Swapping residues in an antibody against a Heyndrickxia minor capsid protein

The target is a minor capsid protein from Heyndrickxia, or possibly one domain of it.

Target sequence: MMPHTVQLQSYSGSSRYGESYADPVTITHVRVVPKSQLKTQLTFGFNAETIDFASMLFIDVSTSKQITDGAEQDLKIVPKEKDKVIFKGKEYVIQSADELLAGDKVHHYECGLNGV

The site is a patch of strands and loops, and the binder is an antibody Fv, a pair of heavy-chain and light-chain variable domains.

Starting design: VH: QVQLQQSDAELVKPGASVKISCKASGYTFTGYYIHWAKQKPEQGLEWIGYIDPDDGSTKYNEKFKGKATLTADKSSSTAYMQLNSLTSEDSAVYFCKRNGARHWGQGTTLTVSS VL: DIQMTQSPASLSVSVGETVTITCRASENVSKFLAWYQQKQGKSPQLLVYAADTLADGVPSRFSGSGSGTQYSLKINSLQSEDFGSYYCQHNRPNSITFGGGTRLEIK

Computed backbone of the complex, before any changes:
């Protein structure tokens, strides 16, 4: 069940003007789960006792869609460490981004989020 | 900064083929579809199709199947459109655009004249 | 395929007037709709995306509205630089369709 929508801004580097991010991309059909719910739920072989993030973001390659400037396409953006995530108006940083495979292809991403 | 730089204008004879390029910079090339559009002089825009630069898959407007072939080269971050069996009806400005409303190439003028 | 019916095809108006251009989609496009301005010899320039979101740097006299199959671009208090061609475009997954365009000319 993937009921949530986030904005993702890919980290593009650091300069004398501060951190740089790509233009925001909206990713629909994702799931954001707070740490408290992860401790009571096992998902995708994940050990909740080792979670050191405020929330987890789940992005499914086949179900989630990306929207840029009002145009939807299949998900092709890969979430990575240092990327910015906006959910319900709050900013987060991806502290870890794990690929979970089905065969030799990425099935979904599990991203550890911390507040900024 | 996102940029889409298209190849120079072409003047060609009927029956020839042409390959127009669209070089992308300032973003992850494989993360966004590239669309192509046609605009005849003083007329509206027509969608030709898109290519997924990551896996090379394409979708075409039925009107342009057999006329246009879309390809992409990841190593050079460049998308291409080949137009075959040219006629005067193919004379137009051709645009590439990244998926999303904002980013367009500058256009490539194709003139097909005998 | 989604068809876009844009009206009017042309419009002759004076500076200072208010103009509304409409697009009707053959099926629900769920606000996946953009408006562009195009000057002769130039690429289209984004005015509005997601039906009602004004692009950065676009003057506030431009506004978009609509939902479902019916969409509008409104230009309040026309300026001399607003004359040119206007296009709507849906951008649902897997295809794009443009409206037929509206030429906005000085009266």
């Amino acid at each position: 069940m993937m009921p949530h929508t986030v904005q993702l801004q890919s980290y593009s580097g650091s300069s004398r003007y501060g951190e740089s991010y790509a233009d925001p991309v909206t990713i629909t059909h994702v799931r954001v789960v707070p740490k408290s719910q992860l401790k009571t739920q096992l998902t995708f072989g994940f050990n909740a006792e080792t979670i050191d993030f405020a929330s987890m973001l789940f992005i499914d390659v086949s179900t989630s869609k990306q929207i840029t400037d009002g145009a939807e396409q299949d998900l092709k953006i890969v979430p990575k460490e240092k990327d910015k995530v906006i959910f319900k108006g709050k900013e987060y940083v991806i502290q870890s981004a794990d690929e979970l495979l089905a065969g030799d292809k990425v099935h979904h991403y599990e991203c550890g989020l911390n507040g900024v | 900064q996102v940029q889409l730089q298209q190849s120079d204008a072409e003047l060609v004879k009927p029956g020839a083929s042409v390959k127009i390029s669209c070089k992308a910079s300032g973003y992850t090339f494989t993360g966004y579809y590239i669309h192509w559009a046609k605009q005849k002089p003083e007329q509206g825009l027509e969608w030709i199709g898109y290519i997924d630069p990551d896996d090379g898959s394409t979708k075409y407007n039925e009107k342009f199947k057999g006329k246009a072939t879309l390809t992409a080269d990841k190593s050079s971050s460049t998308a291409y459109m080949q137009l075959n069996s040219l006629t005067s009806e193919d004379s137009a400005v051709y645009f590439c655009k990244r998926n999303g409303a904002r980013h367009w190439g500058q256009g490539t003028t194709l003139t097909v004249s005998s | 395929d989604i068809q876009m019916t844009q009206s009017p095809a042309s419009l002759s108006v004076s500076v200072g007037e208010t103009v509304t251009i409409t697009c009707r989609a053959s099926e629900n496009v769920s606000k996946f709709l953009a408006w562009y301005q195009q000057k002769q010899g130039k690429s289209p320039q984004l005015l509005v995306y997601a039906a009602d979101t004004l692009a950065d740097g676009v003057p506030s006299r431009f506004s978009g509205s609509g939902s479902g199959t019916q969409y509008s671009l409104k230009i309040n208090s026309l300026q001399s630089e607003d004359f040119g061609s206007y296009y709507c475009q849906h951008n649902r997954p897997n295809s794009i369709t443009f409206g037929g365009g509206t030429r906005l000319e000085i009266k």

Numbering runs sequentially along each chain and follows no antibody convention. The starting design mainly meets target Q66 through I77, a stretch that includes acidic D69, E72 and D74 and basic K76. All structures and binding changes here are computed predictions, and none is measured. Each step makes one swap in the incumbent, the best design so far.

1. Light-chain F32I replaces a CDR-L1 ring that rests against target I67 and E72. In the prediction, the swap appears severely detrimental to binding. The variant cannot be placed reliably, so its contacts are unknown. Isoleucine is also hydrophobic, which suggests that the ring's breadth or flatness matters.

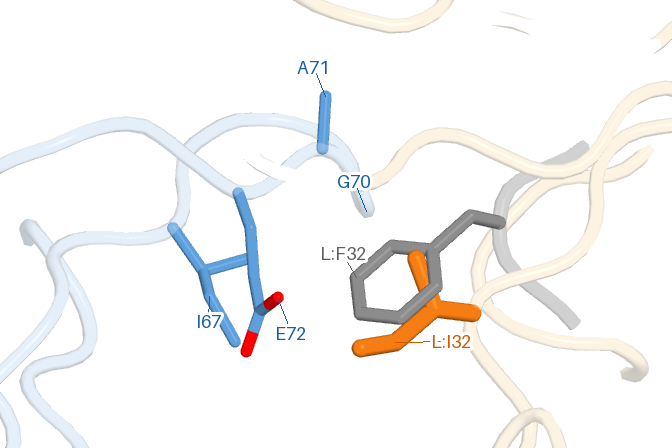
Light-chain F32I is shown with the old side chain gray, the new one orange, and target I67, G70, A71 and E72 blue. The close-ups each come from a single predicted structure, whose polar contacts are dashed; a bond that most other predictions lack is treated as absent in the text.

2. Light-chain I96E puts an acid at a CDR-L3 position with no lasting target contact. With this swap, recognition of the target is expected to improve, and the variant becomes the incumbent. The glutamate makes no lasting contact either, and heavy-chain A101 loses its packing against target D69. The contacts do not explain the gain.

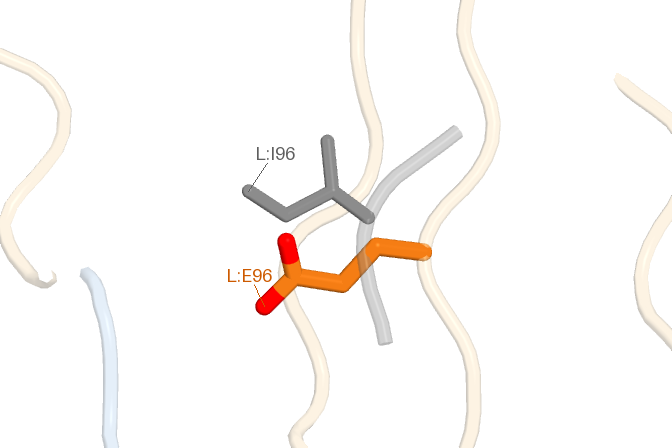
Light-chain I96E is shown, with no target residue near enough to draw.

3. Heavy-chain G31M adds a side chain in CDR-H1, where the glycine backbone hydrogen-bonds to target Q66. The predicted outcome is essentially unchanged affinity, so glycine stays. Methionine keeps that bond, adds a backbone bond to target Q73 and lies against I77, while heavy-chain A101 gains contact with target D69. Heavy-chain Y32 loses target I77, however, so the new packing may merely replace the old.

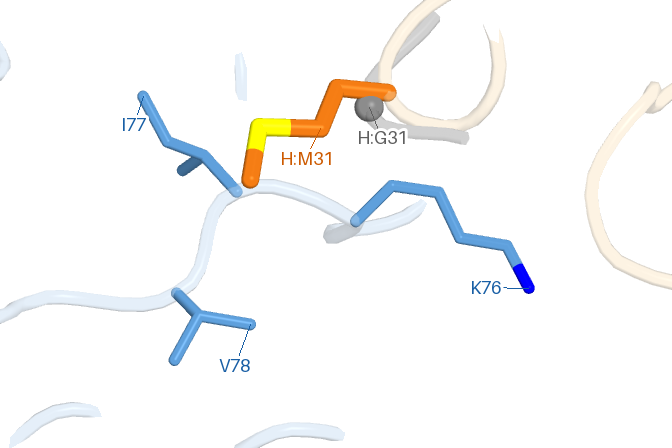
Heavy-chain G31M is shown with target K76, I77 and V78.

4. Heavy-chain Y33Q replaces a CDR-H1 tyrosine that leans on target Q73, bonds to it through the backbone and hydrogen-bonds to D74. According to the model, the swap greatly decreases binding. No dependable arrangement emerges. Glutamine can form hydrogen bonds, but it probably cannot supply the ring's packing surface.

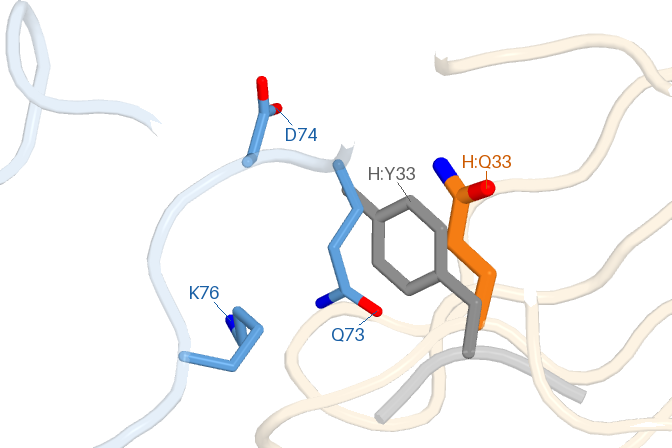
Heavy-chain Y33Q is overlaid on the earlier pose with target Q73, D74 and K76.

5. Heavy-chain Y33P puts proline in place of the same tyrosine beside target Q73 and D74. It appears highly detrimental to predicted binding, and the complex becomes uncertain. Proline lacks both the aromatic ring and a backbone amide hydrogen, and either loss could matter.

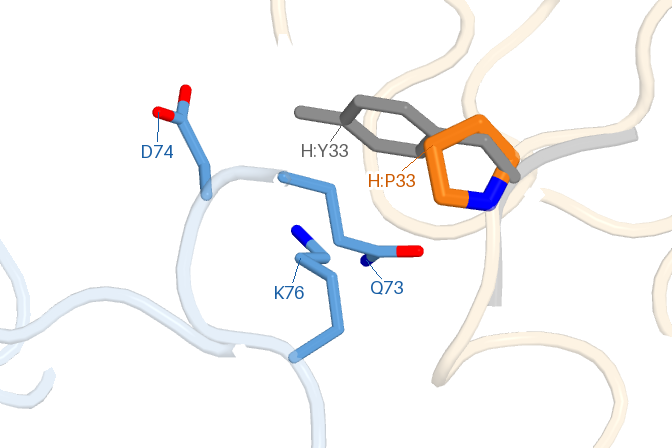
Heavy-chain Y33P is overlaid on the earlier pose with target Q73, D74 and K76.

6. Heavy-chain Y33T offers a short, hydroxyl-bearing side chain where tyrosine meets target Q73 and D74. Should it be made, recognition is expected to deteriorate sharply. There is again no trustworthy placement. A hydroxyl so near the backbone seems a poor substitute for the ring.

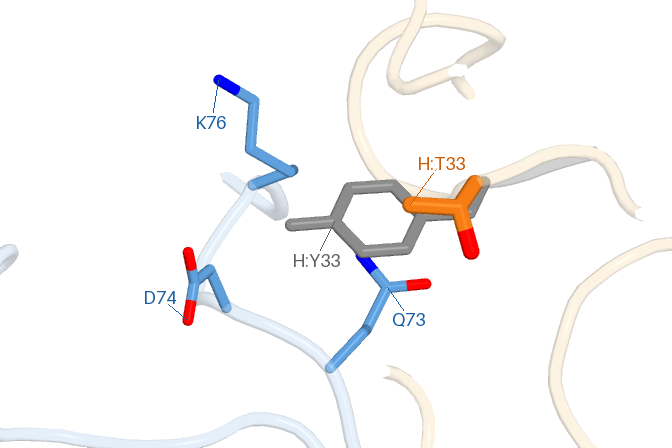
Heavy-chain Y33T is overlaid on the earlier pose with target Q73, D74 and K76.

7. Heavy-chain R102A trims a CDR-H3 arginine that lies against target D69 and forms a salt bridge with it. The predicted outcome is a large loss of affinity, with no clear docking position. Alanine has neither the charge nor the reach, so this pairing is probably an anchor.

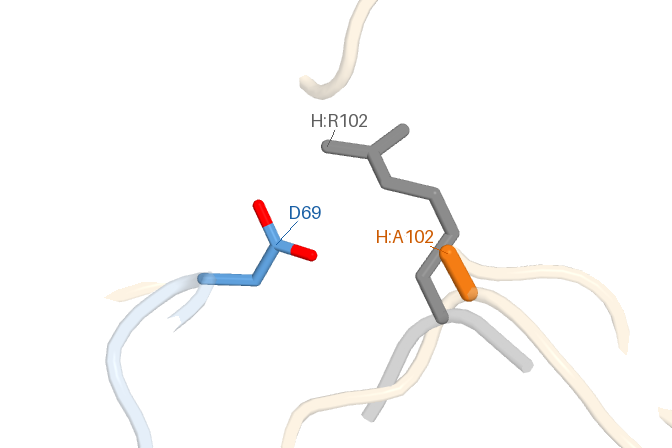
Heavy-chain R102A is overlaid on the earlier pose with target D69.

8. Heavy-chain G100N enlarges a CDR-H3 glycine that only grazes target T68, D69 and A71. According to the model, binding decreases steeply. The new contacts cannot be read with confidence. Asparagine may crowd the target, or the loop may need backbone angles that glycine adopts more easily.

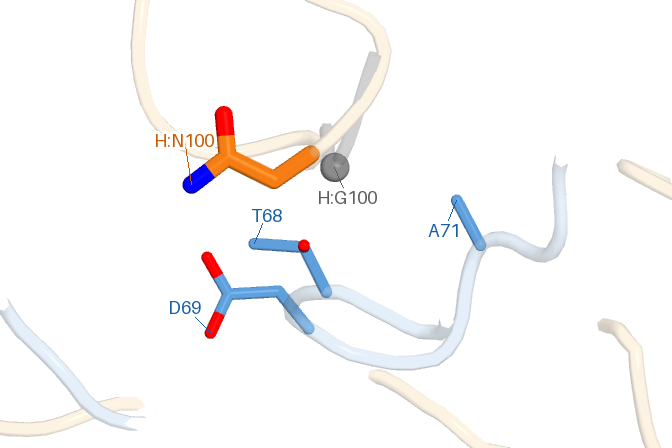
Heavy-chain G100N is overlaid on the earlier pose with target T68, D69 and A71.

9. Light-chain P93G removes a CDR-L3 proline that just brushes target E72 in the incumbent. The swap appears strongly beneficial to predicted binding and is carried forward. The glycine backbone hydrogen-bonds to target E72, light-chain N91 pairs backbones with that residue, and light-chain N94 bonds to the backbone of target D74. Heavy-chain Y33 gains packing against target K76, while heavy-chain N99 loses its bonds to target A71 and Q73. Removing proline frees an amide and loosens the loop, which plausibly lets it settle along the target.

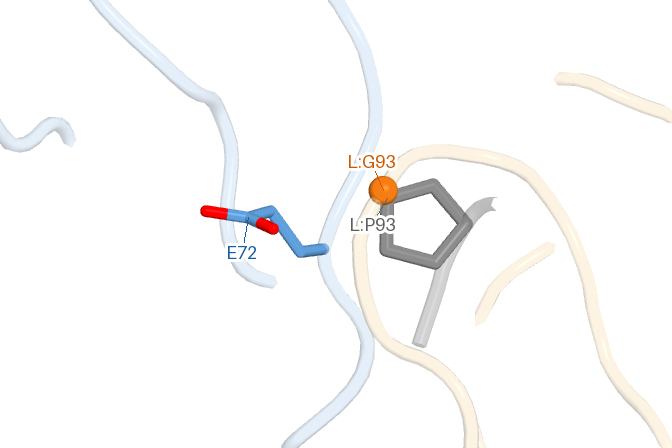
Light-chain P93G is shown with target E72.

10. Light-chain R92K exchanges one basic residue for another in CDR-L3, at the fringe of target E72. Recognition is expected to continue about unaltered, and the incumbent stands. Lysine's contact is just as faint, suggesting that little depends on which of them sits here.

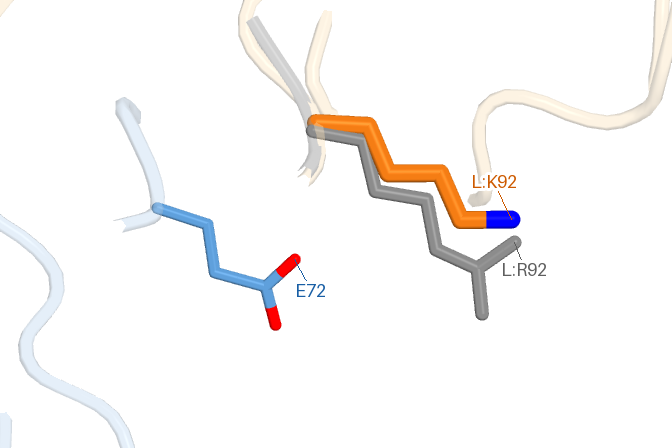
Light-chain R92K is shown with target E72.

11. Heavy-chain D54R reverses the charge of a CDR-H2 aspartate that touches target K76 in a salt bridge. The predicted outcome is no real change in affinity, so aspartate stays. Arginine bonds to the backbone of target K76, while heavy-chain A101 and light-chain Y49 gain packing against target D69 and G70, respectively. These contacts may offset the lost bridge, or nearby heavy-chain D52 may satisfy the lysine well enough.

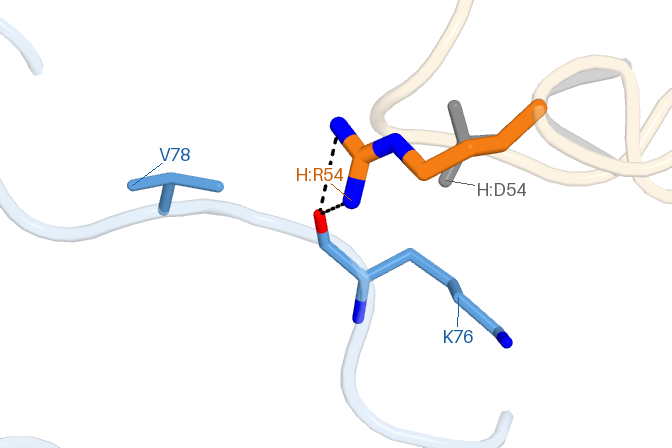
Heavy-chain D54R is shown with target K76 and V78.

12. Heavy-chain G31Y places a ring where glycine offers only its backbone bond to target Q66. According to the model, the swap increases binding, making this the new incumbent. Tyrosine keeps that bond, adds a backbone bond to target Q73, covers I77 and V78, and hydrogen-bonds to the V78 backbone. Heavy-chain Y32 gives up target I77, and light-chain Y49 gains target G70. Reaching V78 may be what methionine lacks, although that swap is tested in an earlier incumbent.

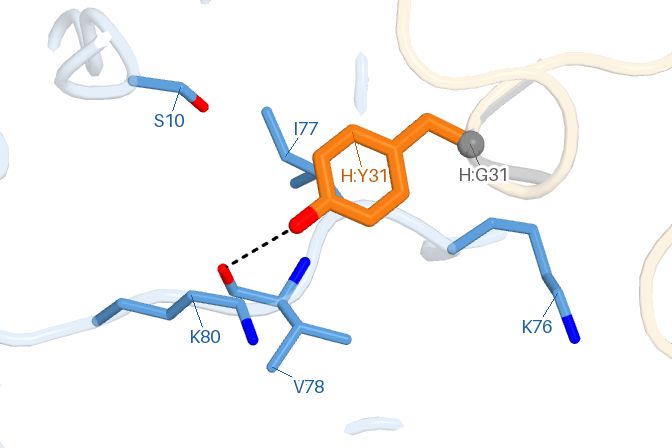
Heavy-chain G31Y is shown with target S10, K76, I77, V78 and K80.

13. Heavy-chain Y31Q substitutes a flexible amide for the tyrosine contacting target Q66, Q73, I77 and V78. It appears detrimental to predicted binding, so tyrosine remains. Glutamine keeps the backbone bond to target Q66 and rests against K76 and I77, but loses Q73 and V78. This supports the inference that reaching V78 matters.

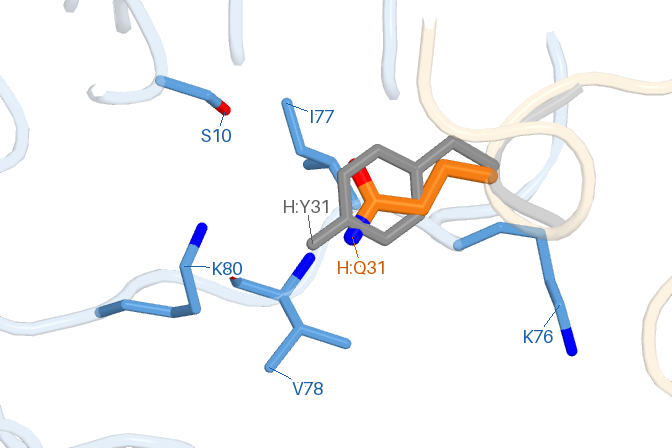
Heavy-chain Y31Q is shown with target S10, K76, I77, V78 and K80.

14. Light-chain R92K returns in the current incumbent, where arginine still only skims target E72. Recognition is expected to stay much the same, and arginine is retained. Lysine again makes only glancing contact, consistent with a peripheral side chain.

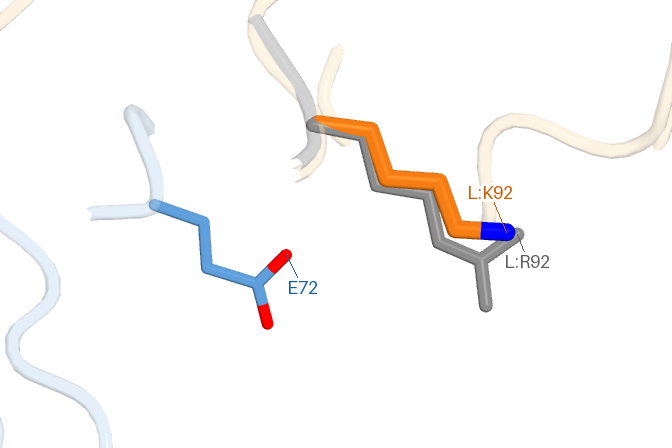
Light-chain R92K is shown beside target E72.

15. Light-chain A55G removes a methyl group from a CDR-L2 position with no persistent target contact. The predicted outcome is about the same affinity, and the swap is not kept. Glycine also stays clear of the target. Light-chain F32 picks up target A71, apparently to little effect.

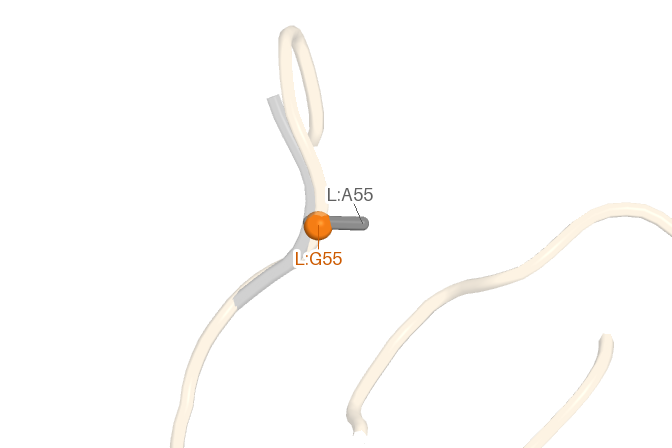
Light-chain A55G is shown, with no target residue near enough to draw.

16. Heavy-chain Y33F removes the hydroxyl from a tyrosine that now lies against target Q73 and K76 and bonds to Q73 through its backbone. According to the model, binding is essentially unaffected, and the incumbent stands. Phenylalanine preserves those contacts, and light-chain N94 gains packing against target D74. Set beside the earlier glutamine, proline and threonine swaps, this suggests that the ring matters and that the hydroxyl is dispensable in this incumbent.

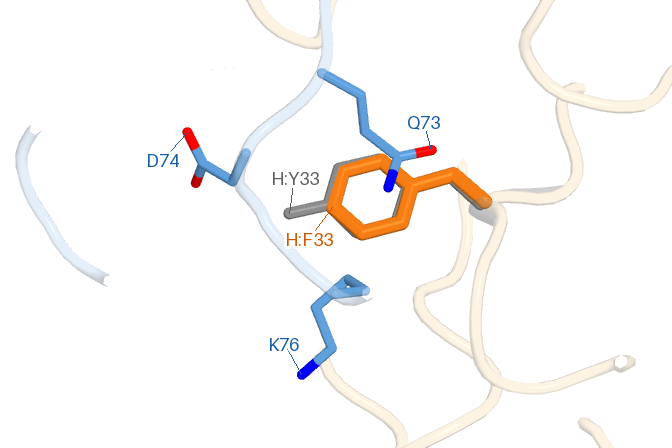
Heavy-chain Y33F is shown with target Q73, D74 and K76.

The best design overall carries light-chain I96E, light-chain P93G and heavy-chain G31Y. Its predicted binding is far better than the starting design's, and its interface is modelled with confidence.

Final design: VH: QVQLQQSDAELVKPGASVKISCKASGYTFTYYYIHWAKQKPEQGLEWIGYIDPDDGSTKYNEKFKGKATLTADKSSSTAYMQLNSLTSEDSAVYFCKRNGARHWGQGTTLTVSS VL: DIQMTQSPASLSVSVGETVTITCRASENVSKFLAWYQQKQGKSPQLLVYAADTLADGVPSRFSGSGSGTQYSLKINSLQSEDFGSYYCQHNRGNSETFGGGTRLEIK

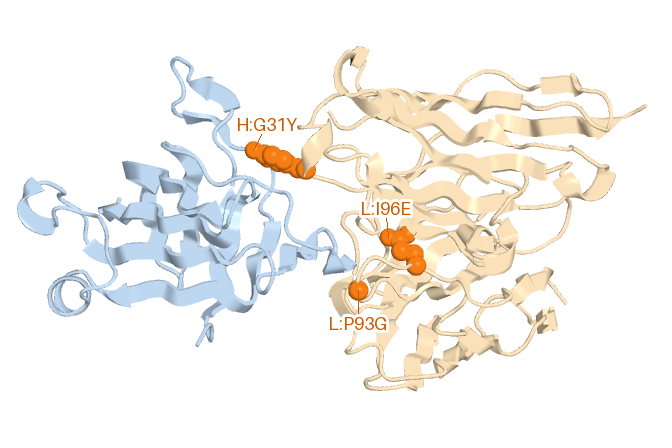
The whole final complex is shown with the target pale blue, the binder pale orange and the changed side chains as orange spheres.

Against this target, the predictions favor aromatic side chains at the main packing sites: light-chain F32 against target I67 and E72, tyrosine or phenylalanine at heavy-chain 33 against target Q73 and K76, and heavy-chain Y31 reaching target I77 and V78. They favor heavy-chain R102 opposite target D69, whereas the salt bridge from heavy-chain D54 to target K76 is replaceable. Glycine is preferred at heavy-chain 100, probably for room or loop shape, and at light-chain 93, where it seems to permit backbone bonding to target E72. Glutamate is favored over isoleucine at light-chain 96, for no visible reason. The predictions argue against trading those rings for nonaromatic side chains, trimming the CDR-H3 arginine, enlarging heavy-chain G100 or stiffening light-chain 93 with proline.